Q: What chemical problem does this site on the DUF4376 domain-containing protein pose for a binder?

A: It is a mostly helical surface where alanines, leucines and a tryptophan lie among charged side chains. A binder has to cover the nonpolar patches while giving the nearby charges either partners or access to water.

Q: The target sequence is: MTVIRRDTAPADERVAAATAADDRAFRDVVNAERTRRLTLGVDVDIPGYGWVALEGREQDQRGILGLRIEAETRVGDADQTPFPFMDREDVAHSLTPAQMVALARLGQAWVQLVFAASWAIKAADPRPADPTDDALWPPNARRPV

The starting design, a 63-residue minibinder with two helices joined by a loop, is: NEILIESLREEIKIIKIAIERLKEKIPKIKSPERKKEAENALSKYEKKLEIDEKELEELEKAQ

A model of the two together, with the target as the first chain:
């Protein structure tokens, strides 16, 4: 036997449940927008090299972390062996270990800005009317054309 | 070392922006759970900044 209880809840319990549901829905919208912006990625201008188009999905973030660790090891060992890197636009790059470290630093810093924006939006009082407004987020920067 | 120094300076600038935004917002957070999450994030960014600033100092000395 299924028990349905919502219609008989006291008024204060109904207001609390509606408030919690609104808050969850808002957080879900913000999290979805964060994911969308991370998925679009970012173009990074590496000092002394040029532009690389980064992907920002969760798996790409893990991949760049692994490359950063290996590149830092090569820098520490004075090993100049270059890194092949295929970017979001299918451009093949050959990056020195220092260039690979720079790429990973700038990409990871951008991801950190996106997450910081999502926390700021969730904390905002009053709530922004449109949490997808570009003004609230760091740009998904693209190389100049 | 120039590439490492330039990228580290930019990373430091970005982390400082994130720290400043969290410091402005955290006192205004009403939910204790969300406030704790933001404080944990702030602590992580502050530790990262400290590490990065020390690394930058060492790289600049080596020039």
């Amino acid at each position: 036997m299924t028990v349905i209880r919502r219609d008989t809840a006291p008024a204060d319990e109904r207001v609390a449940a509606a408030t919690a549901a609104d808050d969850r829905a808002f957080r879900d919208v913000v999290n979805a927008e964060r994911t969308r912006r991370l998925t679009l990625g970012v173009d990074v201008d590496i000092p002394g090299y040029g532009w690389v188009a980064l992907e920002g999905r969760e798996q790409d973030q893990r991949g760049i972390l692994g490359l950063r660790i290996e590149a830092e090891t090569r820098v520490g060992d004075a090993d100049q062996t270059p890194f092949p890197f295929m970017d979001r636009e299918d451009v093949a790059h050959s990056l020195t270990p220092a260039q690979m470290v720079a790429l990973a630093r700038l990409g990871q810093a951008w991801v950190q800005l996106v997450f910081a924006a999502s926390w700021a939006i969730k904390a905002a009082d009053p709530r922004p009317a449109d949490p997808t407004d570009d003004a609230l987020w760091p740009p998904n920067a693209r190389r100049p054309v | 070392n120039e590439i490492l120094i330039e990228s580290l300076r930019e990373e430091i600038k970005i982390i400082k922006i994130a720290i400043e935004r969290l410091k402005e917002k955290i006192p205004k957070i009403k939910s204790p759970e969300r406030k704790k999450e933001a404080e944990n994030a702030l602590s992580k960014y502050e530790k990262k900044l400290e590490i990065d600033e020390k690394e930058l100092e060492e790289l600049e000395k080596a020039q």

What is the evidence based on?

A: Nothing is measured in a lab; structures and outcomes alike are computed predictions.

Q: What happens with E6F, S7D and I15L in the binder's first helix?

A: The variant falls far behind the start in the prediction, with no reliable placement on the target. Originally, E6 rests on target P47, S7 touches target A102 and hydrogen-bonds to target R105, and I15 grazes target Q112. A charge may be costly in the snug spot at position 7, but its effect isn't isolated.

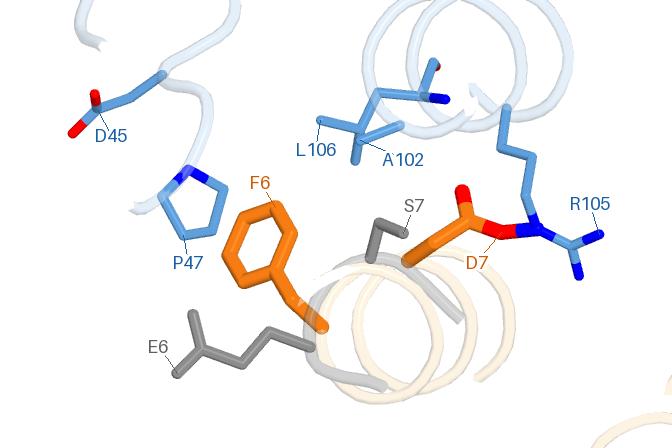
S7D and E6F near target P47, A102 and R105, with old side chains gray, new ones orange and target residues blue. Here and below, any dashes link polar atoms that lie close in one sampled model; the description keeps to bonds found in a majority of the models.

Q: And S7D together with I3N and L4Q?

A: Predicted affinity is much lower, and the binding geometry is uncertain. In the start, binder I3 and L4 cover target A98, Q99 and V101. Polar amides probably suit that largely nonpolar patch poorly, though S7D, present in both variants, could also be responsible.

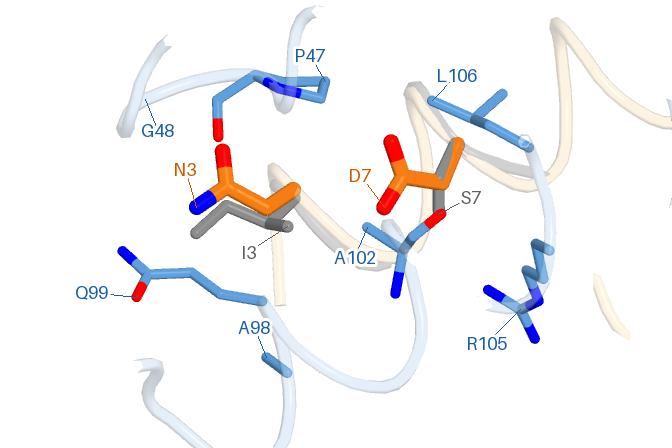
S7D and I3N, laid onto the earlier pose, near target A98, Q99, A102 and R105.

Q: What about Y45W and E55K in the second helix?

A: This variant underperforms badly in silico and has no dependable pose. Binder Y45 had lain against target Q112 and W119, hydrogen-bonding to the Q112 backbone, while E55 formed a salt bridge with target R105. Lysine could repel that arginine, and tryptophan may be too bulky.

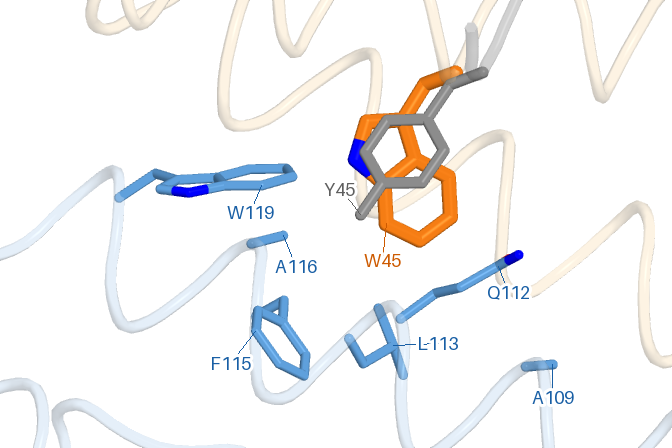
Y45W beside target Q112, F115, A116 and W119.

Q: How do L4K and E55V fare?

A: The modelled interaction gets much weaker, leaving no trustworthy new contacts. One substitution puts a positive charge where leucine met target A98 and V101, and the other removes an acidic partner of target R105. Either could plausibly hurt.

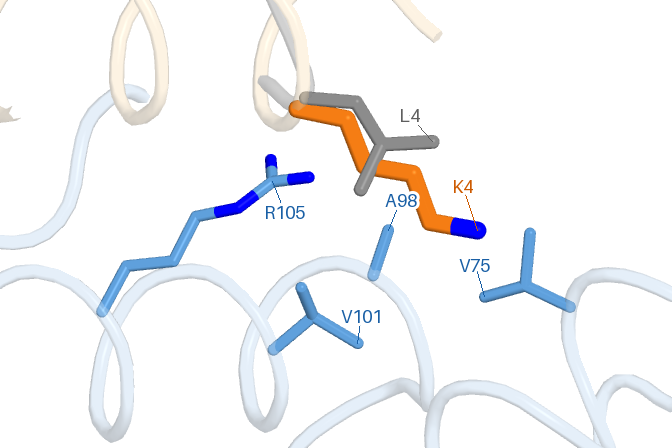
L4K, superposed on the earlier pose, with target V75, A98, V101 and R105.

Q: Suppose E55K is paired with E11L?

A: The pair comes out far behind in the prediction, again without a clear pose. Binder E11 had formed salt bridges with target R68 and R105, so both glutamates serving R105 are now gone. That suggests this part of the target favors negative charge.

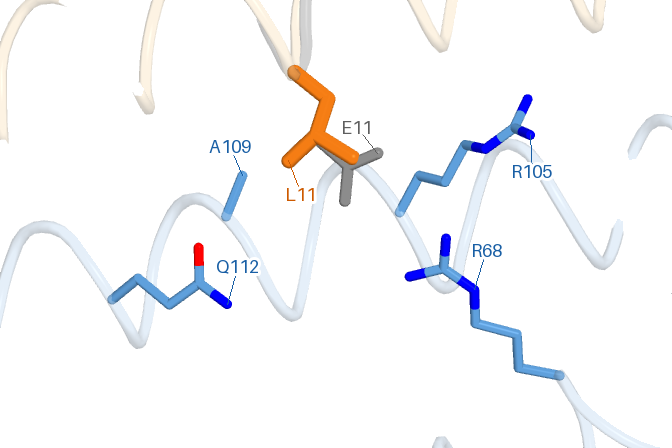
E11L, placed on the earlier pose, near target R68, R105 and A109.

Q: What do K25G, K30S and R34K do, around the binder's loop?

A: They outperform the start in silico, and this variant becomes the running best. Binder K25 had leaned on target A120, whereas glycine only brushes target A123. S30 gives up a salt bridge to target D125. R34 had paired with target D23 while sitting near the like-charged target R27; K34 simply rests against R27. Less repulsion might help, but the contacts don't clearly explain the gain.

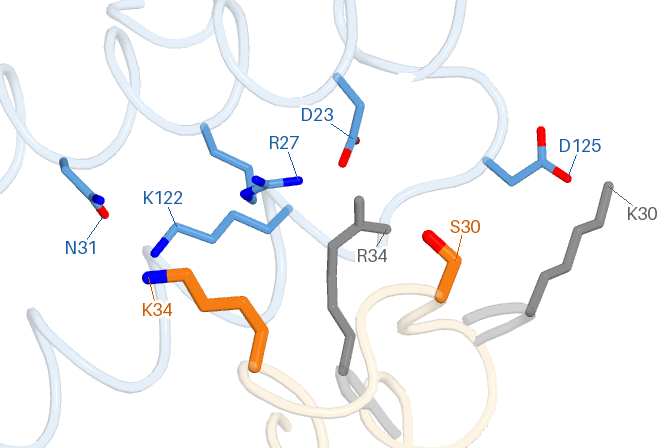
R34K and K30S with target D23, R27 and D125.

Q: Building on that, what about I3W and A18W?

A: Predicted affinity drops sharply, and no convincing complex forms. Binder I3 had fitted against target A98 and Q99, while A18 lightly touched target Q112, L113 and A116. Two large indole rings on this face may keep the helix from seating.

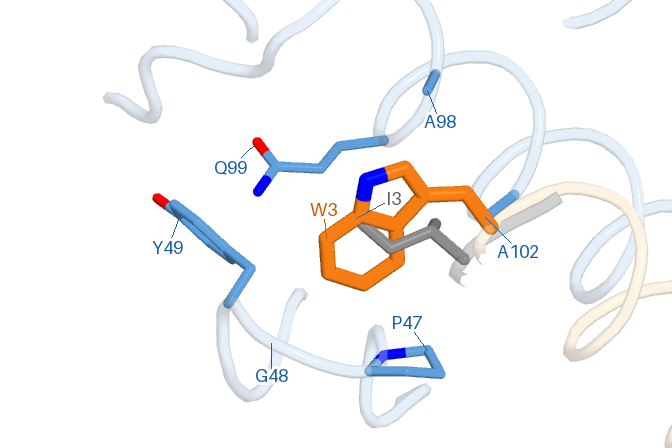
I3W near target P47, A98, Q99 and A102.

Q: And Y45S with K48W?

A: The variant underperforms the running best by a wide margin in silico. Tyrosine's packing and backbone hydrogen bond at target Q112 give way to a serine hydrogen bond with that residue. W48 also meets Q112, and removes a positive charge near target R68. These contacts may not make up for the missing ring at position 45.

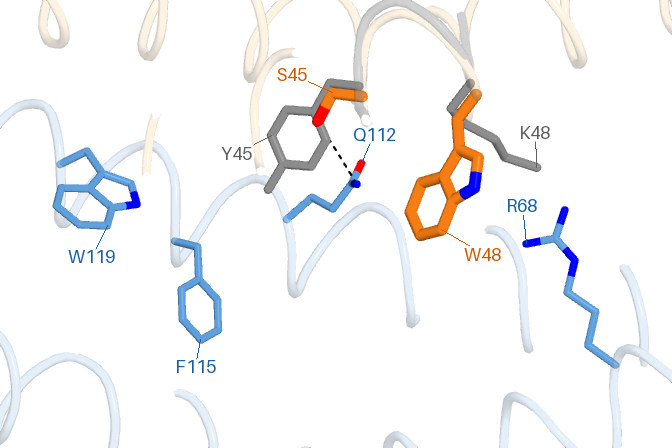
K48W and Y45S beside target R68, Q112 and W119.

Q: What follows from I3L and I29V?

A: The modelled interaction gets weaker. Binder L3 keeps target A98 and Q99 and also reaches P47 and A102, while V29 loses isoleucine's contact with target A123. The contacts don't establish which substitution is responsible.

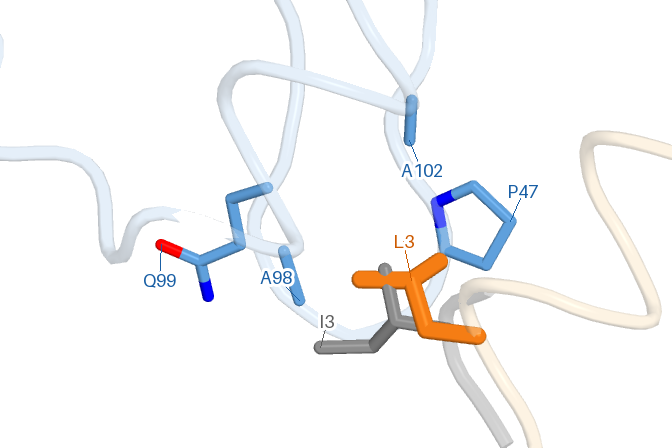
I3L among target P47, A98, Q99 and A102.

Q: What about I29S and K36R?

A: Predicted affinity is much higher, so both join the running best. Serine trades packing against target A123 for a light touch on target D125, and position 36 has no steady contact before or after. Elsewhere, binder A18, R21 and L22 gain contacts with target L113, P138 and A116, respectively. Target R68 loses both its salt bridge to binder E11 and its like-charged neighbor, binder K48. A smaller, polar loop residue may let the first helix settle differently, though K36R could contribute.

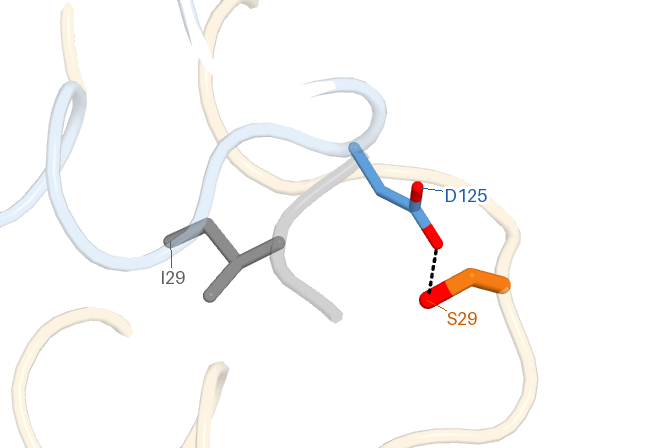
I29S near target D125, with the old binder laid onto the new pose.

Q: How does that design respond to E11N and L22V?

A: It ends up far behind in the prediction. Neutral N11 only skims target R105 and A109, losing glutamate's salt bridge to R105. V22 still meets target A116, but binder R21 lets go of target L136 and P138, and binder P27 leaves target D125. Both the lost charge pair and the shorter side chain at 22 are plausible causes.

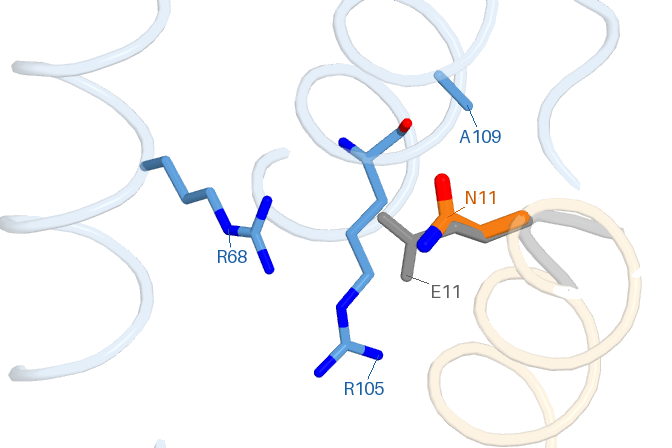
E11N with target R68, R105 and A109.

Q: And E39I with E53Q?

A: Predicted affinity is essentially unchanged, and neither is kept. These second-helix positions make no lasting target contact in either form, which probably explains the tolerance.

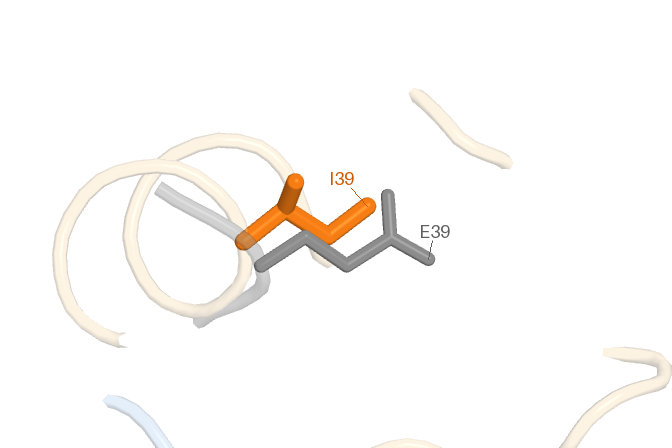
E39I, with no target residue close enough to be drawn.

Q: What happens when A18W accompanies Y45Q?

A: The modelled interaction gets far weaker. W18 reaches target F115, A116 and W119 in place of alanine's contact with L113, while Q45 hardly meets target Q112, which tyrosine had held. The binder shifts: its E11 regains target R68, but R21 loses target L136 and P138, and L22 loses A116. The tryptophan may make its contacts by displacing others, although the tyrosine is lost at the same time.

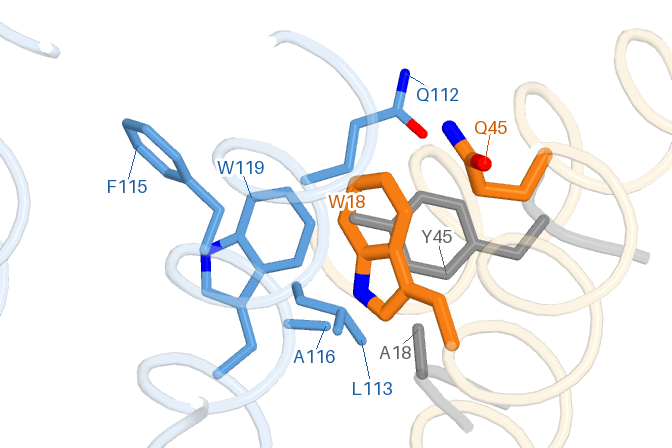
A18W and Y45Q near target Q112, L113, F115, A116 and W119.

Q: What about E24T and P27A, toward the end of the first helix?

A: This variant comes out ahead in the prediction and becomes the running best. Neither new side chain holds the target, and proline's contacts with target A124 and D125 disappear. Instead, binder K28 lies against A124 and makes a backbone-to-backbone hydrogen bond with D125, while S29 bonds to the backbone of target A123. Binder R21 loses target P138. Removing proline may free the backbone to form these bonds, but E24T cannot be ruled out.

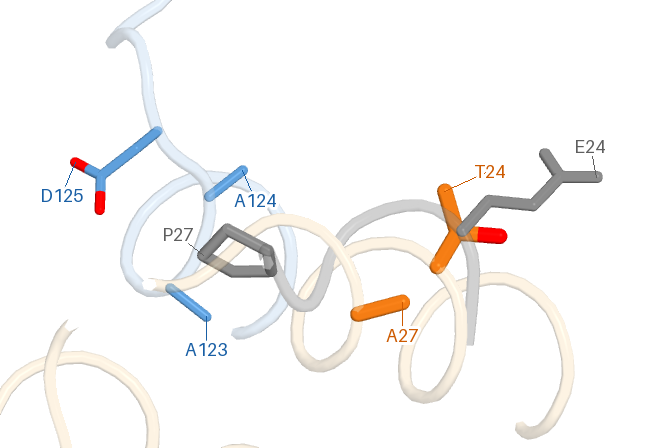
P27A and E24T beside target A123, A124 and D125.

Q: How do E6H, L8I and A18L compare?

A: They underperform the running best in silico. H6 and I8 retain contact with target P47 and R105, respectively, and L18 extends from target L113 to Q112 and A116. Yet binder I3 loses target A98, E10 loses target L106, and L4 loses its backbone hydrogen bond to R105. Extra bulk at 18 may lever the helix away, which would also fit both tryptophan variants.

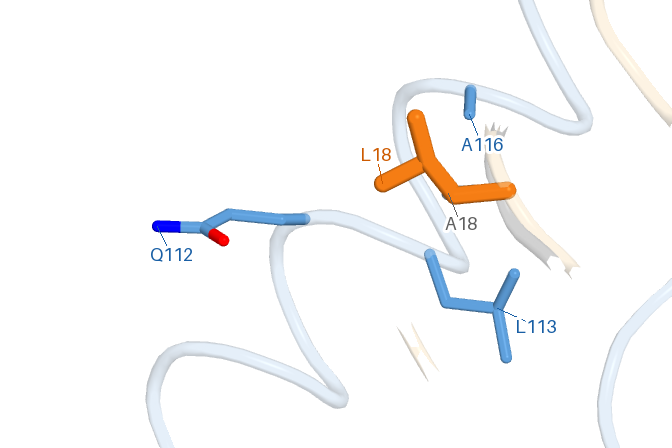
A18L against target Q112, L113 and A116.

Q: And L8A, S30K and P32G?

A: The prediction is about level, so the running best stands. A8 keeps only a faint touch of leucine's contact with target R105. K30 preserves the backbone hydrogen bond to target D125, swapping serine's other hydrogen bond for packing. Position 32 stays out of steady contact.

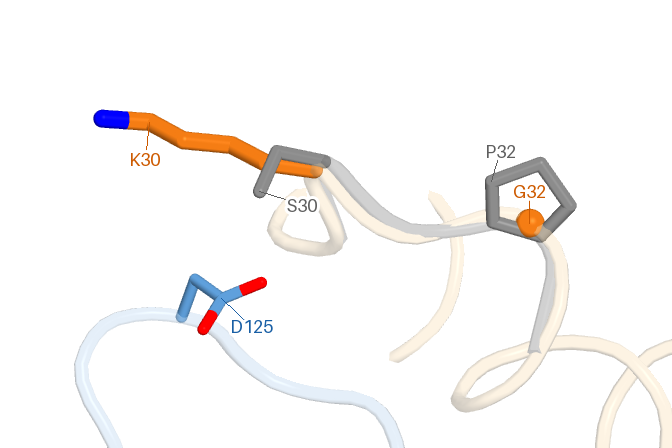
S30K and P32G with target D125.

Q: What about S30K with Y45F?

A: The modelled interaction is about as strong as before, and the substitutions are not carried forward. K30 again keeps the backbone bond to target D125. F45 loses the hydroxyl's hydrogen bond but lies against target Q112 and A116, while binder I15 and K48 lose contact with Q112. The ring therefore seems to matter more than the hydroxyl.

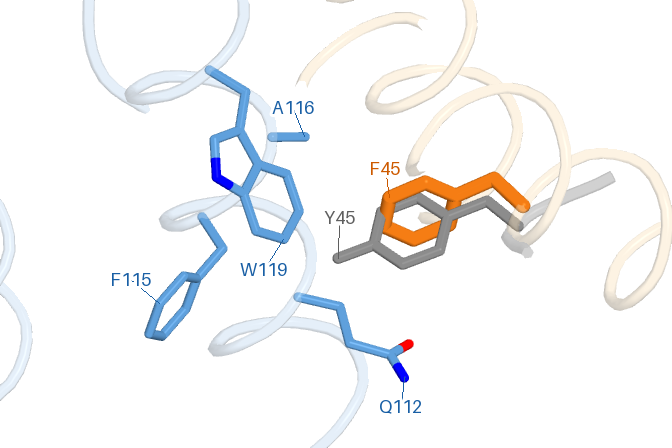
Y45F near target Q112, F115, A116 and W119.

Q: Which design is best overall?

A: The one carrying E24T, K25G, P27A, I29S, K30S, R34K and K36R. Its predicted affinity is much higher than the start's, and its interface is modelled with confidence. Its sequence is: NEILIESLREEIKIIKIAIERLKTGIAKSSSPEKKREAENALSKYEKKLEIDEKELEELEKAQ

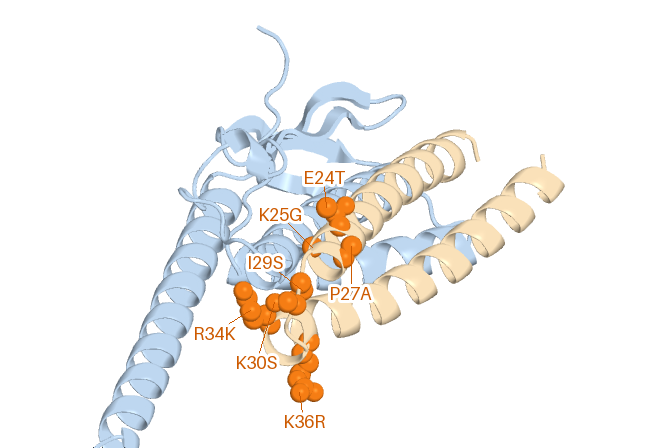
The whole final complex, with the target pale blue, the binder pale orange and side chains that differ from the start as orange spheres.

Q: So what does this target want from a binder?

A: The predictions favor a nonpolar face along the first helix: binder I3 and L4 around target A98, I14, I17 and a small A18 on target L113, and L22 on target A116 and W119. They favor acidic residues at binder 11 and 55 to pair with target R105, and tyrosine or phenylalanine at 45 against target Q112.

The gains all come from substitutions in and around the binder's loop, where the best design has no proline at 27, has serine at 29, and makes backbone hydrogen bonds with target A123 and D125. Position 30 accepts serine or lysine.

The predictions disfavor variants with polar residues at binder 3 and 4, aspartate at 7, bulk at 18, no ring at 45, or the loss of either acid beside target R105. Because substitutions always come in groups here, each single-position preference remains an inference.